User: The target is a DUF721 domain-containing protein from the Bacteroidota/Chlorobiota group.

Target sequence: MLSGFKSIKEVFENEPKLRGIRSVVKESLAVYDFFIIFPEFKKAVIPQKVEKKRLFLKIENPVWRNELKFKETEIVKKINSHFKTEIIKWIKFIS

Starting minibinder: GEEEEEEEEEEEELLEELMENASMKDFKRVAVLRMMRPVRREFIKLIKELIENGGSAEEIMEIIEYMYEFMEIFMEMANQQ

The two are predicted to dock like this:
């Protein structure tokens, strides 16, 4: 029985025909799970969307924005590790 | 012009604005709503490809069932508290 997010994840991971759907869902999950992955960014960073493997992060505080730009590779790695696949390649930092 | 693309851009701008002002619960709801349309679009694209390539009725029905299952789960996720 496929009820709940965990059940979809099992079908999702095992069905080759759903590769395109899997990609769209995982990109959206990067936004959905963002504060599970980075609870320390709550109230400082607002994830917006993923487009063409770019995660858009809105950061109003210029000190935070500059600090996180320096850590872009680390942030990308942590997100992709959480999903066990490369769902993003870059981050677009916007104000 | 391209009315469907323009409407999608306007919807995306609205969702981005809601994202900026959302609480944690609304944030997750908006994220789910944002994925429903493109996910449905990918399913329809896959179904069209299967029909065009002579896919069996069983293959097509399987994908349609997955689509309904995904939409049902997305609605559950959007309505979680």
């Amino acid at each position: 029985m496929l009820s709940g997010f965990k059940s979809i994840k099992e079908v999702f991971e095992n069905e080759p025909k759903l590769r395109g759907i899997r990609s769209v869902v995982k990109e959206s999950l990067a936004v959905y799970d963002f504060f599970i992955i980075f609870p320390e960014f709550k109230k400082a960073v607002i994830p917006q969307k993923v487009e063409k493997k770019r995660l858009f992060l809105k950061i109003e505080n210029p000190v935070w924005r500059n600090e996180l730009k320096f850590k872009e590779t680390e942030i990308v790695k942590k997100i992709n590790s959480h999903f066990k696949t490369e769902i993003i390649k870059w981050i677009k930092f916007i104000s | 012009g391209e009315e469907e693309e323009e409407e999608e851009e306007e919807e995306e701008e609205l969702l981005e604005e809601l994202m900026e002002n959302a609480s944690m619960k609304d944030f997750k709801r908006v994220a789910v709503l944002r994925m429903m349309r493109p996910v449905r679009r990918e399913f329809i694209k896959l179904i069209k490809e299967l029909i065009e390539n002579g896919g069996s009725a069983e293959e097509i029905m399987e994908i349609i069932e997955y689509m309904y299952e995904f939409m049902e789960i997305f609605m559950e996720m959007a309505n979680q508290q």

Model: Every structure and outcome here is a computed prediction, with no binding measured.

User: The first variant changes binder methionine 19 to leucine and valine 39 to leucine. Met19 grazes target Ile46, Pro47 and Gln48, and Val39 rests on target Val24. Is the predicted effect on affinity positive, negative or null?

Model: Strongly positive, so this becomes the parent for further mutations. Leu19 makes no lasting contact, while Leu39 reaches target Ile21 as well as Val24. Fuller hydrophobic packing may help, but the two mutations share the credit.

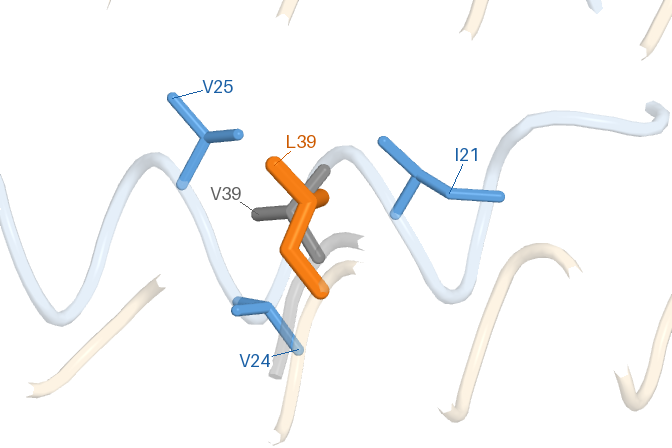
Valine 39 to leucine beside target Ile21, Val24 and Val25, with the old side chain gray, the new one orange and the target blue. In every panel, a dashed line is a polar contact in that particular model; the discussion ignores those that don't recur across predictions.

User: Next come lysine 28 to glutamine and proline 38 to glutamine. Lys28 lies against target Tyr32, and Pro38 against target Val24. Can this variant out-bind the parent?

Model: No, it is predicted to fall far short. Both contacts persist and Gln28 hydrogen-bonds to the Tyr32 backbone, but the binder shifts, and its Arg34 leaves target Lys49. The shift may outweigh the new bond.

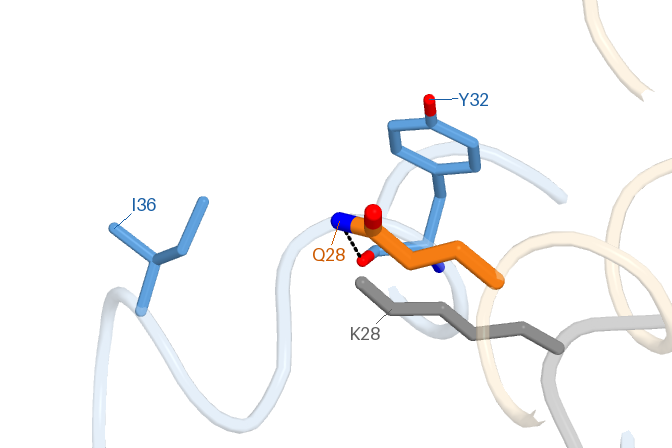
Lysine 28 to glutamine near target Tyr32 and Ile36.

User: Take glutamate 42 to tryptophan, glutamate 69 to valine and glutamine 81 to valine. Glu42 touches target Gly20 and Ile21, Glu69 touches Ile8, and Gln81 skims Tyr32. Where does this land relative to the parent?

Model: Far below it in the model, which cannot place the binder reliably. Tryptophan may be too bulky beside Gly20, though any of the three could be responsible.

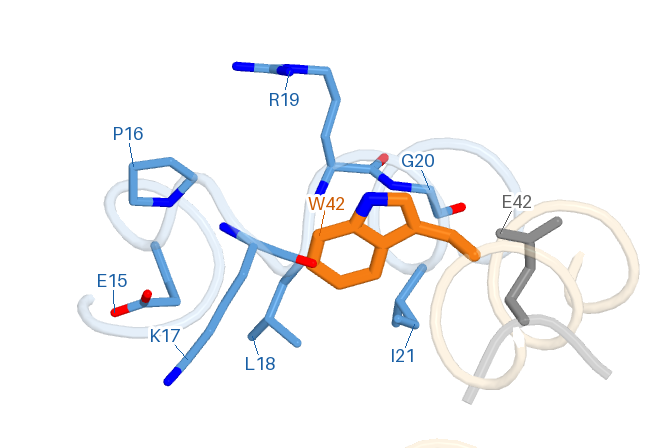
Glutamate 42 to tryptophan, overlaid on the parent's pose, beside target residues Glu15 through Ile21.

User: Tell me if phenylalanine 27 to tryptophan with glutamate 42 to aspartate compromises binding. Phe27 nestles among target Val31, Phe35 and Pro47, and Glu42 meets Gly20 and Ile21.

Model: Yes, predicted binding is badly compromised, with no dependable docking. The larger ring may crowd its site, or the shorter acid may lose its reach.

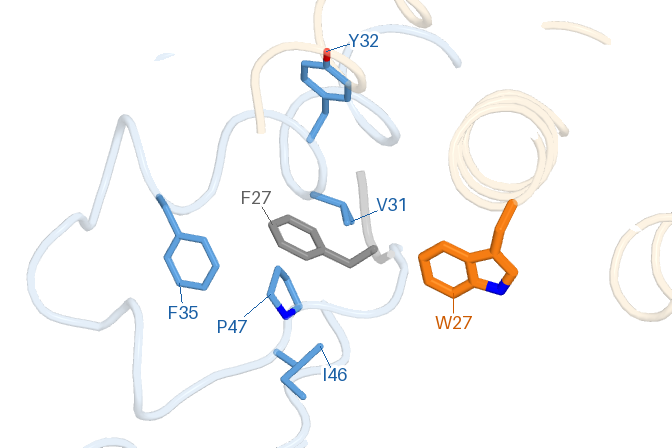
Phenylalanine 27 to tryptophan, overlaid on the parent's pose, near target Val31, Phe35 and Pro47.

User: Binder Glu12 has no stable partner on the target. Is binding better after glutamate 12 to leucine, or not?

Model: Not. It's predicted to be much worse. Leu12 finds no partner either, and binder Arg34 loses target Lys49. The contacts hardly explain so large a drop.

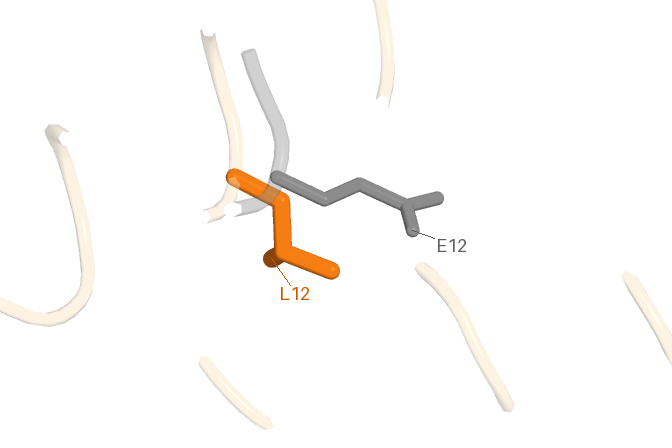
Glutamate 12 to leucine, with the old binder overlaid on the new pose and no target residue close enough to draw.

User: What about phenylalanine 27 to methionine, where the ring meets target Val31, Phe35 and Pro47? Is the effect positive, negative or null?

Model: Strongly negative, by prediction. Methionine touches the same residues, so the difference is probably fit: a flexible chain may fill this hydrophobic site less well than a rigid, flat ring.

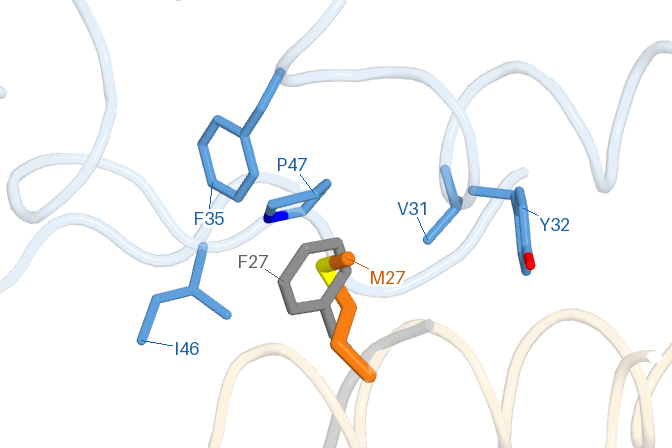
Phenylalanine 27 to methionine among target Val31, Phe35 and Pro47.

User: Now glutamate 7 to leucine, valine 30 to phenylalanine and phenylalanine 74 to leucine. Only Phe74 has a regular target contact, with Val25. Can this out-bind the parent?

Model: No, the model puts it far behind and finds no convincing binding mode. Shrinking Phe74 may loosen the packing, but the other mutations could also disturb the binder.

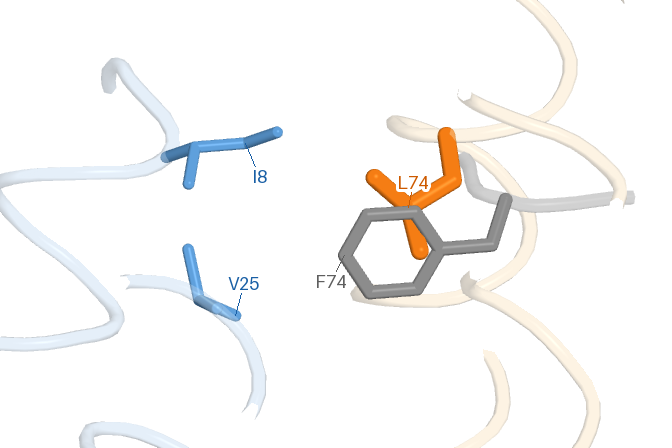
Phenylalanine 74 to leucine near target Ile8 and Val25.

User: Consider lysine 28 to arginine, proline 38 to lysine and leucine 39 back to valine. These sit against target Tyr32, against Val24, and against Ile21 and Val24, respectively. Where does the variant land?

Model: Above the parent in predicted binding, and it takes over as parent. Arg28 keeps the Tyr32 contact, hydrogen-bonds to that residue's backbone and forms a salt bridge with target Asp33. Lys38 stays on Val24, while Val39 makes only light contact. Arginine's bonds are a plausible cause, as is removing a proline from a helix, but neither is isolated.

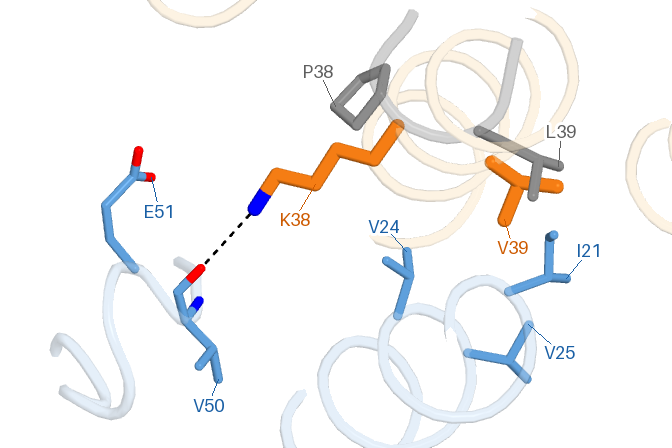
Leucine 39 to valine and proline 38 to lysine near target Ile21, Val24 and Val25.

User: Binder Met35 lies across target Val25 and Ser28. Tell me if methionine 35 to leucine compromises binding.

Model: Yes, severely, according to the prediction. Leu35 keeps both neighbours and adds target Val24, yet binder Arg28 loses its salt bridge to Asp33. A branched side chain may seat the helix less well than slender methionine.

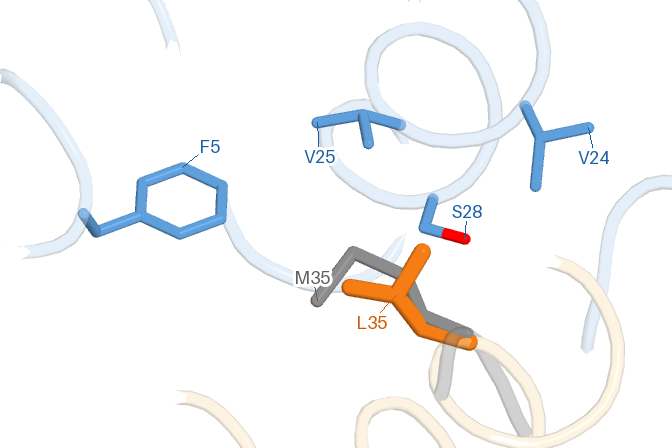
Methionine 35 to leucine near target Val24, Val25 and Ser28.

User: Binder Arg34 hydrogen-bonds to the backbone of target Gln48. Is binding better after arginine 34 to glutamine, or not?

Model: Not better; it's predicted to be about unchanged, so the parent stays. Glutamine makes the same bond, suggesting that a donor suffices here without a positive charge.

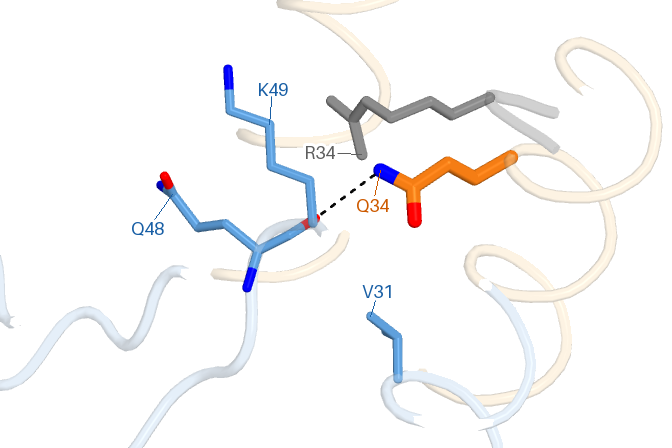
Arginine 34 to glutamine near target Val31, Gln48 and Lys49.

User: Binder Ala31 just brushes target Val31 and Tyr32. Is the effect of alanine 31 to valine positive, negative or null?

Model: Positive in the model, making this the new parent. Valine sits firmly against both residues, its extra methyl groups probably filling a hydrophobic gap. Binder Glu12 also gains a salt bridge to target Lys49.

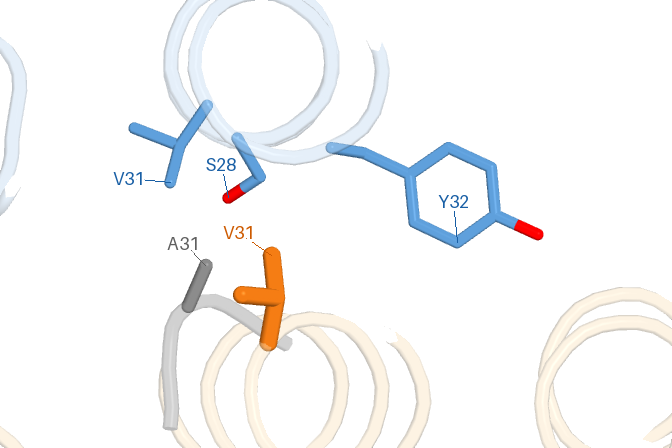
Alanine 31 to valine beside target Ser28, Val31 and Tyr32.

User: Binder Glu16 touches target Ile46 and pairs with Lys58, but sits near the like charge of Glu60. Can glutamate 16 to glutamine out-bind the parent?

Model: No, the prediction is a tie, and Glu16 stays. Glutamine hydrogen-bonds to both Lys58 and Glu60, so relief from repulsion may offset the lost salt bridge.

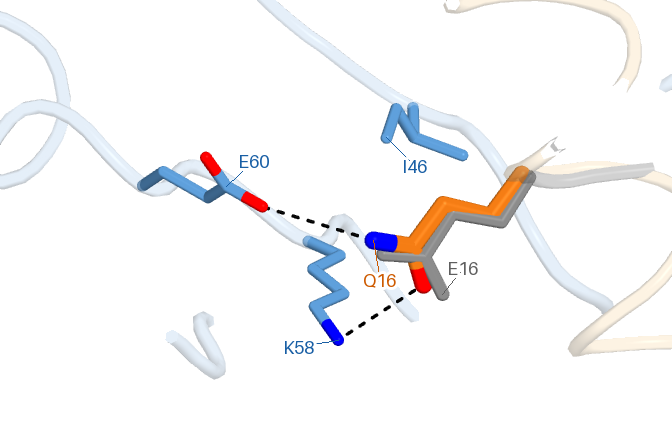
Glutamate 16 to glutamine near target Ile46, Lys58 and Glu60.

User: Next are leucine 15 to methionine and alanine 57 to glutamate. Leu15 grazes target Gln48, and Ala57 is clear of the target. Where does this land?

Model: On par in predicted binding, and neither is kept. Met15 skims target Val31, Pro47 and Gln48, and Glu57 touches nothing steadily. Both seem peripheral.

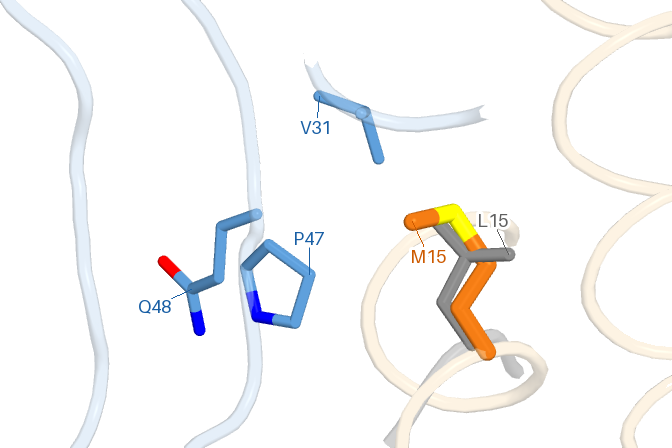
Leucine 15 to methionine near target Val31, Pro47 and Gln48.

User: Tell me if glutamate 12 to leucine with glutamate 69 to glutamine compromises binding. Glu12 now pairs with target Lys49, and Glu69 leans on Ile8.

Model: No, predicted binding is intact, though the parent stands. Leu12 finds target Gln48, and Gln69 keeps Ile8. Leu12 was costly earlier, so its effect apparently depends on the surrounding sequence.

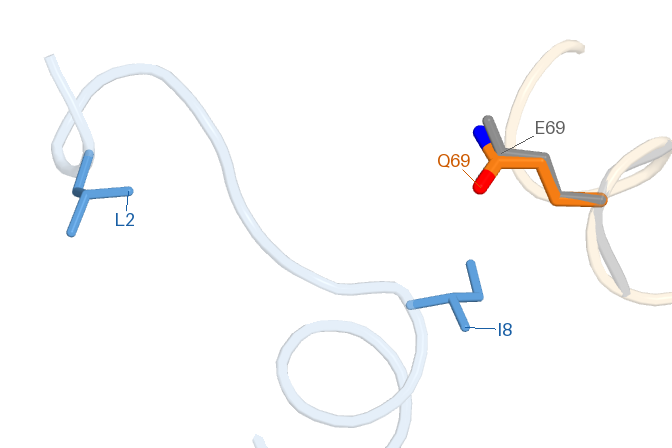
Glutamate 69 to glutamine near target Leu2 and Ile8.

User: Try leucine 15 to tyrosine, methionine 35 to isoleucine and phenylalanine 74 to glycine. Leu15 brushes target Gln48, Met35 covers Val25 and Ser28, and Phe74 meets Val25. Is binding better, or not?

Model: Not. It's predicted to be far worse. Tyr15 and Gly74 lack lasting contacts, and Ile35 keeps only Ser28. Val25 thus loses its usual partners, though binder Phe70 now reaches it. Glycine may also weaken the helix, and the causes can't be separated.

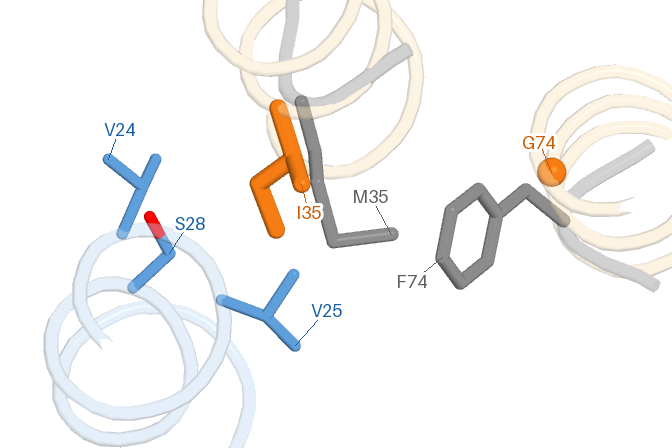
Methionine 35 to isoleucine and phenylalanine 74 to glycine near target Val24, Val25 and Ser28.

User: And leucine 15 to methionine alone, starting from that light touch on target Gln48? Positive, negative or null?

Model: Null, by prediction, so leucine stays. Met15 again skims target Val31, Pro47 and Gln48, while binder Phe27 loses target Val31, perhaps an even trade.

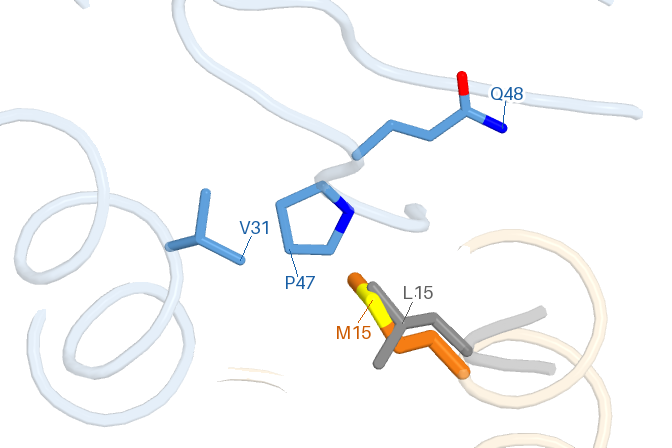
Leucine 15 to methionine beside target Val31, Pro47 and Gln48.

User: Now alanine 22 to tyrosine, arginine 28 to tyrosine and valine 31 to serine. Ala22 has no regular partner, Arg28 holds target Tyr32 and Asp33, and binder Val31 meets target Val31 and Tyr32. Can this out-bind the parent?

Model: No, it falls short in the model. Tyr22 adds no contact, Tyr28 touches Tyr32 without the hydrogen bond or salt bridge, and Ser31 hardly reaches Tyr32. The losses at 28 and 31 probably both contribute.

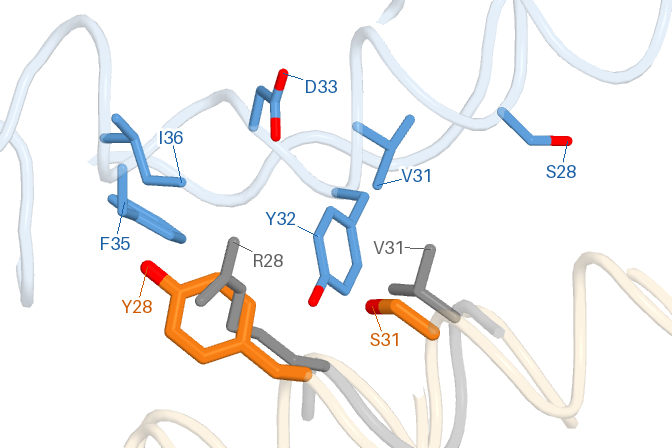
Arginine 28 to tyrosine and valine 31 to serine near target Val31, Tyr32 and Asp33.

User: Binder Tyr66 rests on target Val11. Where does tyrosine 66 to isoleucine land?

Model: On par, as modelled, and Tyr66 is retained. Isoleucine meets target Phe12 instead, apparently swapping one hydrophobic contact for a comparable one.

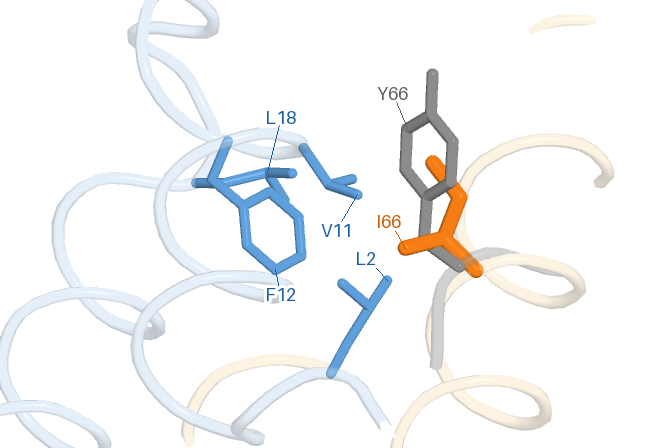
Tyrosine 66 to isoleucine near target Val11, Phe12 and Leu18.

User: Tell me if arginine 28 to glutamate, glutamate 42 to valine and phenylalanine 43 to tyrosine compromise binding. Arg28 engages target Tyr32 and Asp33, Glu42 touches Ile21, and Phe43 touches Leu18 and Ile21.

Model: Yes, predicted binding suffers heavily, and the binder's placement becomes uncertain. Glu28 would be expected to repel Asp33, and Tyr43 would bring a hydroxyl into a hydrophobic patch, but no mutation can be singled out.

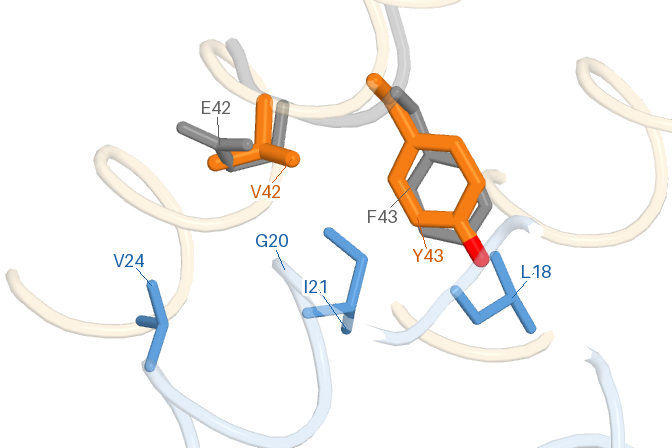
Glutamate 42 to valine and phenylalanine 43 to tyrosine near target Leu18, Gly20, Ile21 and Val24.

User: Which design is best overall?

Model: The one carrying methionine 19 to leucine, lysine 28 to arginine, alanine 31 to valine and proline 38 to lysine. It is predicted to bind far better than the start, with a confidently modelled interface.

Final sequence: GEEEEEEEEEEEELLEELLENASMKDFRRVVVLRMMRKVRREFIKLIKELIENGGSAEEIMEIIEYMYEFMEIFMEMANQQ

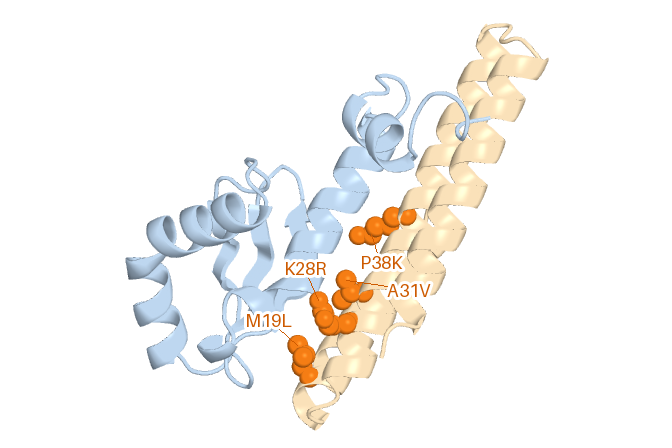
The final complex, with the target pale blue, the binder pale orange and side chains that differ from the start as orange spheres.

User: What does this target want from a binder?

Model: The predictions favor closely fitted hydrophobic side chains along the binder's second helix. The clearest cases are phenylalanine at 27 against target Val31, Phe35 and Pro47, valine at 31 against target Val31 and Tyr32, and unbranched methionine at 35 over Val25 and Ser28. Arginine at 28 suits target Tyr32 and Asp33, though it was never changed alone. Binder Leu19, Val39, Phe43, Phe70 and Phe74 extend the hydrophobic face, with their individual worth less certain.

There is more freedom at binder positions 15 (leucine or methionine), 16 (glutamate or glutamine), 34 (arginine or glutamine) and 66 (tyrosine or isoleucine).

The predictions argue against methionine at 27 and leucine at 35. Evidence from combined mutations also suggests avoiding tryptophan at 27, an acid at 28, serine at 31, a smaller residue at 74 and any replacement of Glu42.